Scientist: The target is a DUF4298 domain-containing protein from Sphingobacterium: MKERIDNIIKMEDHLNKLQELVTEVEKMREKWAGAQIDFQELISYYNSSVWRDDVEAYDQGTIPSDVRCGVLSEDAIYNLIVEQHSLAIQLIKTAANILDN

The starting antibody Fv is: VH: EVQLVESGGGLIQPGGSLRLSCVVSGFTVSSSTMSWIRQAPGKGLEWVSVILSSGLISYADSVKGRFTISRDSSQNTLYLQMNSLRAEDTAVYYCARLGRRKMAWGQGTLVTVSS VL: DIQMTQSPSPLSASVGDRVTITCQASQDIMNFLNWYQQKPGKAPKLLIHDATILQAGVPSRFSGSGSGTDFTFTISSLQPEDIATYYCQQVLLLPLTFGGGTKVEIK

Co-folded model of the target and the binder:
Amino acid sequence: MKERIDNIIKMEDHLNKLQELVTEVEKMREKWAGAQIDFQELISYYNSSVWRDDVEAYDQGTIPSDVRCGVLSEDAIYNLIVEQHSLAIQLIKTAANILDN
Amino acid sequence: EVQLVESGGGLIQPGGSLRLSCVVSGFTVSSSTMSWIRQAPGKGLEWVSVILSSGLISYADSVKGRFTISRDSSQNTLYLQMNSLRAEDTAVYYCARLGRRKMAWGQGTLVTVSS
Amino acid sequence: DIQMTQSPSPLSASVGDRVTITCQASQDIMNFLNWYQQKPGKAPKLLIHDATILQAGVPSRFSGSGSGTDFTFTISSLQPEDIATYYCQQVLLLPLTFGGGTKVEIK
């Protein structure tokens, strides 16, 4: 009896934690999918002469010092491109492992 | 006046280990995307490893599990730990800062893996 | 992995000739392509980034064109000091793959 109840409690805890995890992953997946338009705009900017002109303005000190210019660094956008690609690969691997079971 | 100076190359037997160092001046290693690139004698360039400014690390398939890239921000130095060396690892190893406009290379250090 | 196919592999030309080197990517890399010059015993030198943009101090006889998958590097009038091996490299995705190189020699 006690062993049955302890196991039911353990399995209920597993169920609740996994249900919450699946819900949170879907929320993040939806946000991430919806952000792809913004990501493409960021890549387009990085691939443009406008980004180069803005970097030159930053180098000349003509941008107010209270403007955050991390997007003008040599590699911030590039790092994001690589990081997103790497995460997408890890998610594919995780999904494959789940389905293989 | 950006400089990257590699060291630690030499002659080593197969199965041995070496650690390459790249001492950097003119920029900060820990806030930069840094890479190792190699060139076997008489051959083309081959990318080996990268550490992004964010800390993400990646390796070429030919060196995964044997090589480890790292950095030391207090000494402004990039490292490549090379274990289980093979004859095909024989190359000049270059340290590089990656960037759209401000890419920089060191002069390289020769690693020879031979009996 | 993105494969970079570079041609011709060796190239001989006369001083004053127009030299053209091509590079083809196995998938769309937009303009994320570098061209390097490497002289014997030296580290590679970046000549062109973003497929078409000359590095500061690079002579105007060097140029790059193309986007997507097909890229061209041109020396409009070959000079004796241009004897070197030239490499393309894609810089969009890891691994950051290089073309096989083109050794340019004077006839």

Where does it sit?

Colleague: On a mostly helical surface spanning I43 to D59 and L72 to S86. The structures and binding effects here are all computed, not measured. Numbering is sequential along each chain; antibody residues carry VH or VL, and the rest are the target's.

Scientist: VH T33 hydrogen-bonds to D75 and N79, and VH K102 rests against E74. What do VH T33K and K102S do together?

Colleague: They are predicted to be damaging. No reliable pose emerges, so the cause is unclear, although lysine might seem a natural partner for acidic D75.

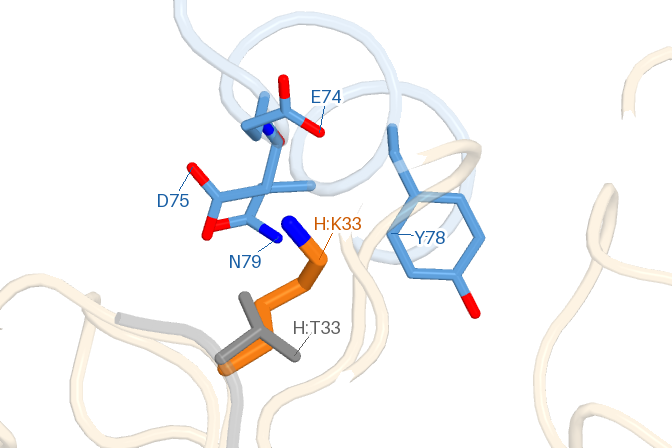
VH T33K overlaid on the earlier pose near E74, D75 and N79, with the old side chain gray, the new orange and target residues blue. In every panel, a dashed line is a polar contact in that particular model; a bond that most other predictions lack is treated as absent in the text.

Scientist: What about VH G99S with R100N? The glycine grazes E74, while the arginine lies against Y46 and W51, near the like-charged R52.

Colleague: The prediction hardly moves. VH N100 keeps the W51 contact, and VH R101 takes over a hydrogen bond to the Y46 backbone, which may compensate.

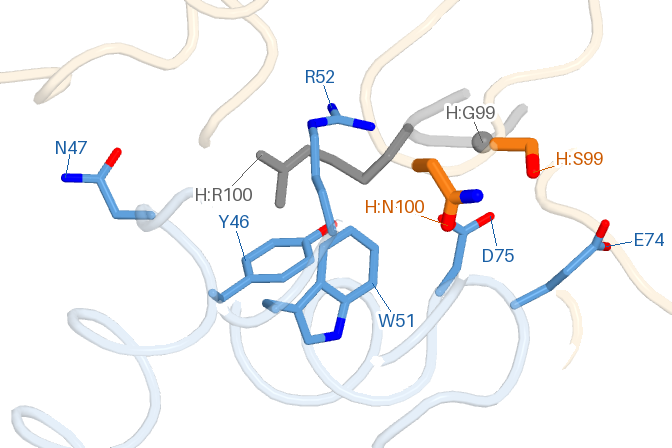
VH G99S and R100N with Y46, W51, R52 and E74.

Scientist: VL F32 sits against Y46, and VL L93 against H85. How does VL F32L with L93I fare?

Colleague: It scores below the starting design and cannot be placed with confidence. Losing the aromatic ring could matter, but so could isoleucine's different branching.

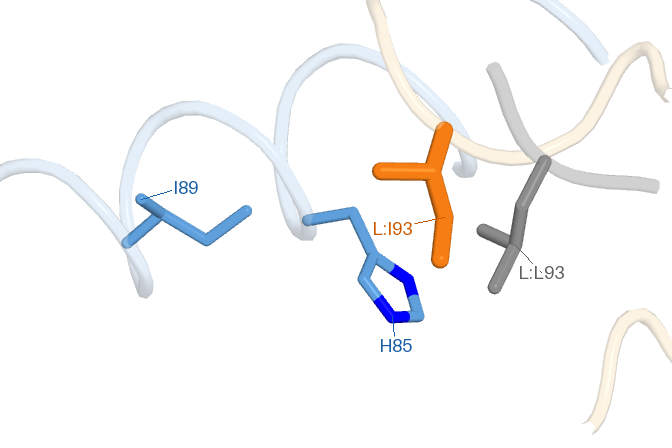
VL L93I near H85 and I89.

Scientist: And VL V91I, in CDR-L3, where valine only brushes Y78?

Colleague: That is predicted to be tolerated, without gain. Isoleucine also just brushes Y78, so the extra carbon seems to add little.

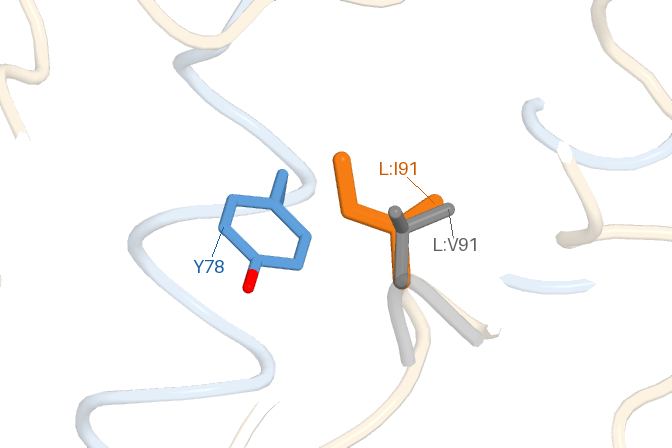
VL V91I beside Y78.

Scientist: In CDR-H2, VH L56 touches E83, and VH S58 has no lasting contact. What comes of VH L56F with S58A?

Colleague: This mutant comes out ahead in the prediction and becomes the current lead. VH F56 spreads across V82, E83 and S86, while VH A58 makes no steady contact. The ring's broader coverage is the likely reason, though neither change appears alone.

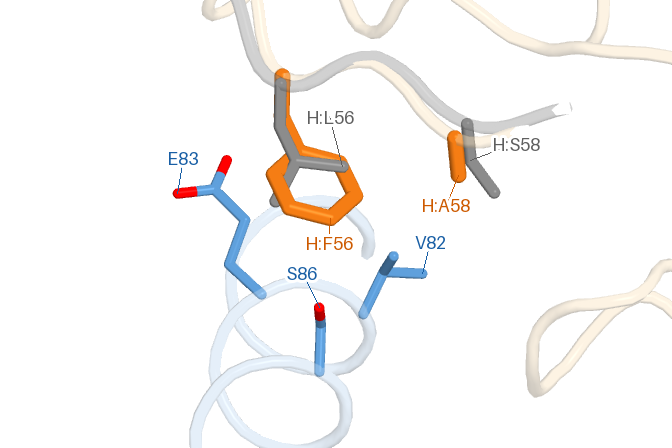
VH L56F and S58A with V82, E83 and S86.

Scientist: Now VH T33V with R100E? The threonine bonds to D75, and the arginine meets Y46, W51 and E74.

Colleague: It scores level with the current lead, which stays. VH E100 forms a salt bridge with R52, and VH V33 leans on D75 and Y78. However, the glutamate is near acidic D59, and VH R101 loses its bridges to D59 and E74, so gains and losses may cancel.

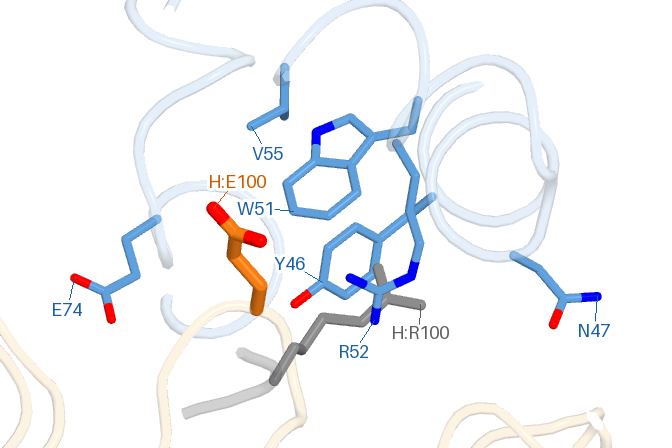
VH R100E among Y46, W51, R52 and E74.

Scientist: VH L52 covers N79, V82 and E83, and VH S53 hydrogen-bonds to D75 and N79. What happens with VH L52V and S53G?

Colleague: They are expected to reduce affinity sharply. The pose is uncertain, but valine has less reach and glycine has no hydroxyl, so packing and hydrogen bonding could both suffer.

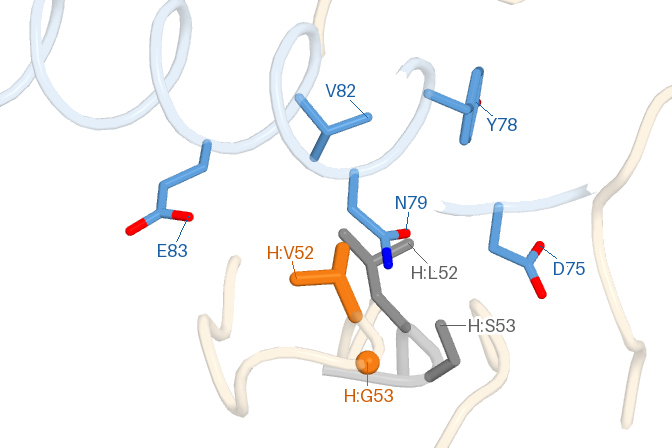
VH L52V and S53G near D75, N79, V82 and E83.

Scientist: What of VL L92M with L94K? The first leucine skims Y78, I81 and V82; the second rests on V82.

Colleague: That mutant is a far poorer predicted binder, with no dependable placement. A charge against hydrophobic V82 is a plausible cause, though the methionine may contribute.

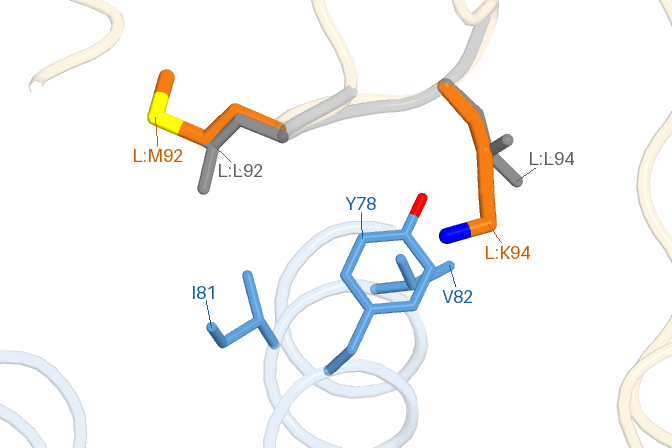
VL L92M and L94K overlaid on the earlier pose by Y78, I81 and V82.

Scientist: Suppose VH L52T replaces the leucine over N79, V82 and E83, and VL L93H the one against H85?

Colleague: The pair comes out behind in the prediction. VH T52 gains a hydrogen bond to E83, and VL H93 still meets H85, but both VH T52 and VH F56 lose hold of V82. The new bond probably cannot repay that lost hydrophobic cover.

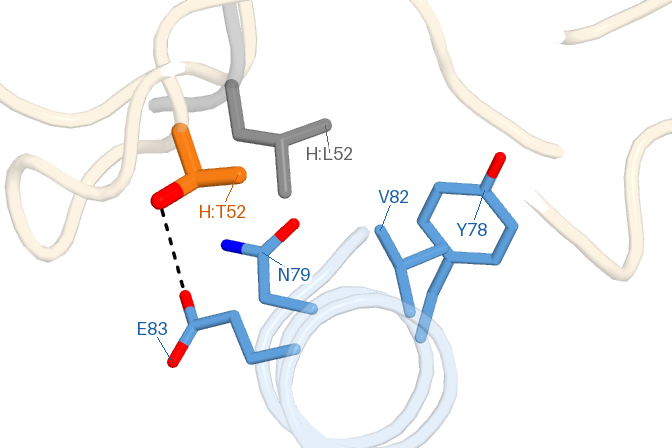
VH L52T with Y78, N79, V82 and E83.

Scientist: How about VL V91I with L94P, where the valine is at the edge of Y78 and the leucine is on V82?

Colleague: Together they are expected to enhance affinity, and both enter the current lead. Proline keeps the V82 contact, the VL I91 backbone bonds to Y78, and VH L52 now reaches Y78 too. Since VL V91I alone was neutral earlier, proline may be shaping the loop favorably, perhaps with the isoleucine's help.

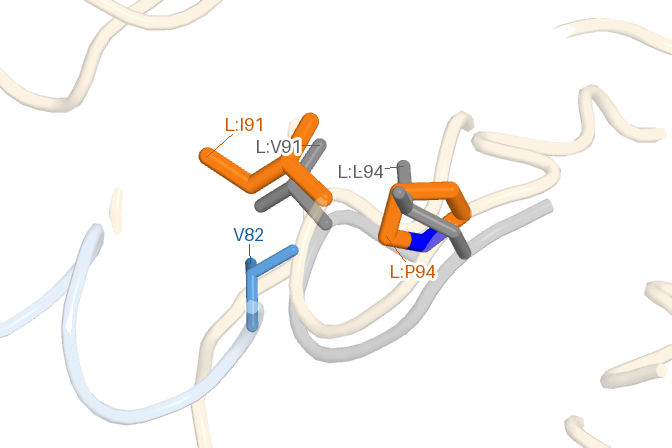
VL V91I and L94P, with V82 drawn.

Scientist: VH S53 now bonds to N79, while VH R100 contacts Y46 and E74. What do VH S53E and R100K bring?

Colleague: Predicted binding weakens. Lysine keeps those contacts, but VH E53 bonds to N79 only through its backbone, and VH L52 slips off Y78. Glutamate near this acidic stretch is the likelier culprit, though the changes aren't separated.

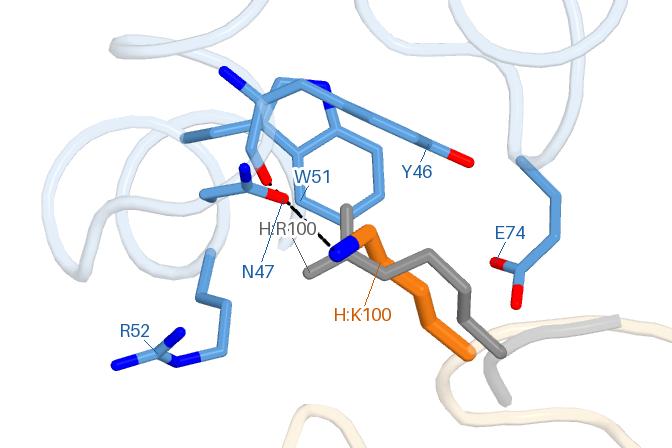
VH R100K with Y46, W51, R52 and E74.

Scientist: And VH T33M with K102T, replacing the threonine bonded to D75 and the lysine against E74?

Colleague: Both are tolerated in the prediction, leaving the current lead in place. Methionine trades the D75 bond for packing on Y78, and VH T102 hydrogen-bonds to E74. Those exchanges look roughly even.

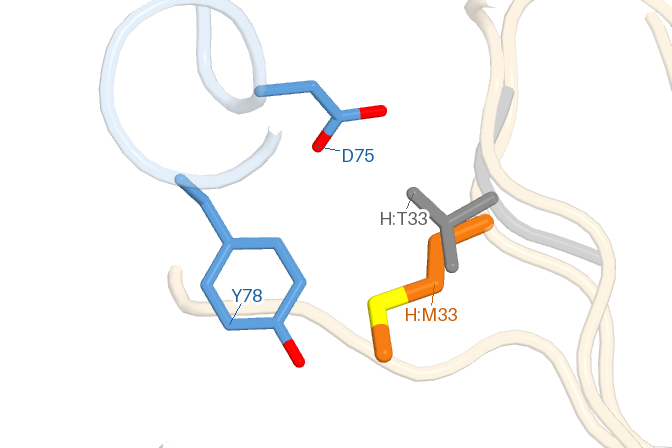
VH T33M beside D75 and Y78.

Scientist: What does VH T33H do alone, at that same D75 contact?

Colleague: It scores far below the current lead. Histidine presses against D75 and Y78 without the hydrogen bond, but methionine also lacks that bond, so the contacts don't explain the drop. Perhaps a rigid polar ring fits badly here.

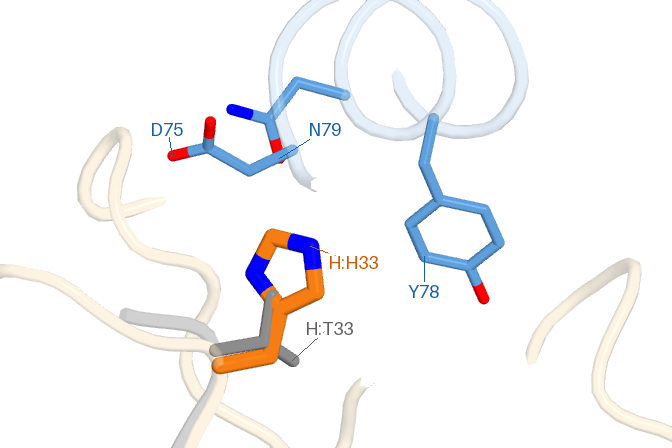
VH T33H among D75, Y78 and N79.

Scientist: In CDR-H3, VH G99 makes only a glancing contact with E74. What about VH G99R?

Colleague: It is predicted to be advantageous and joins the current lead. The arginine itself merely grazes D75, but VH L98 settles on Y78, VH S53 bonds to the E74 backbone, and VH R100 shifts from Y46 toward R52. The benefit may come from reshaping the loop, or from positive charge near an acidic patch.

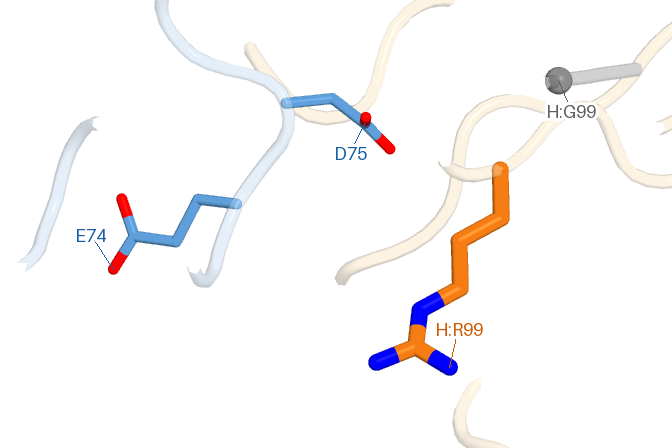
VH G99R near E74 and D75.

Scientist: VL L93 now lies against I81 and H85. How does VL L93Q compare?

Colleague: Predicted affinity is essentially unchanged, so leucine stays. Glutamine keeps touching H85 and hydrogen-bonds to it, possibly offsetting the lost I81 contact.

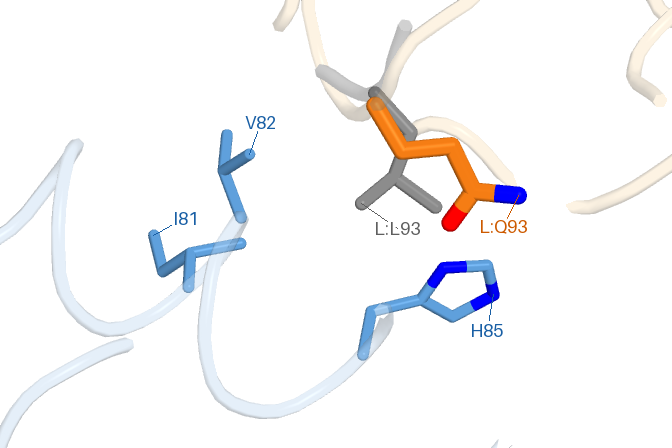
VL L93Q with I81, V82 and H85.

Scientist: Which design is best overall?

Colleague: The one carrying VH L56F, S58A and G99R with VL V91I and L94P. It is a far better predicted binder than the start, with a confidently modelled interface: VH: EVQLVESGGGLIQPGGSLRLSCVVSGFTVSSSTMSWIRQAPGKGLEWVSVILSSGFIAYADSVKGRFTISRDSSQNTLYLQMNSLRAEDTAVYYCARLRRRKMAWGQGTLVTVSS VL: DIQMTQSPSPLSASVGDRVTITCQASQDIMNFLNWYQQKPGKAPKLLIHDATILQAGVPSRFSGSGSGTDFTFTISSLQPEDIATYYCQQILLPPLTFGGGTKVEIK

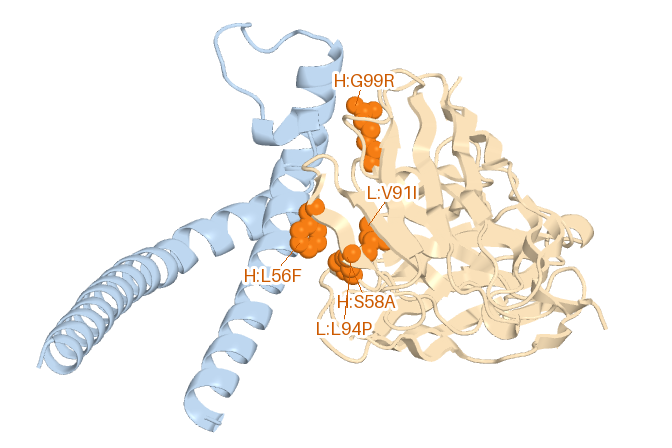
The final complex, with the target pale blue, the antibody pale orange and changed side chains as orange spheres.

Scientist: So what does this target want from a binder?

Colleague: The predictions favor hydrophobic cover along Y78 to S86: leucine at VH 52 and 98, an aromatic ring at VH 56, and proline at VL 94 against V82. VL 93 takes leucine or glutamine. Small hydroxyl side chains at VH 53 and 54 supply hydrogen bonds to N79 and E83.

They also favor arginine at VH 99. Beside it, VH R100 bridges to D59 and VH R101 lies on Y46 and W51, although position 100 accepts other residues in some combinations. VL M30, N31, F32 and D50 meet I43, N47, Y46 and R52, respectively.

The clearest thing to avoid is histidine at VH 33. Paired changes also argue, less directly, against shortening VH L52, putting glycine or glutamate at VH 53, or placing lysine against V82.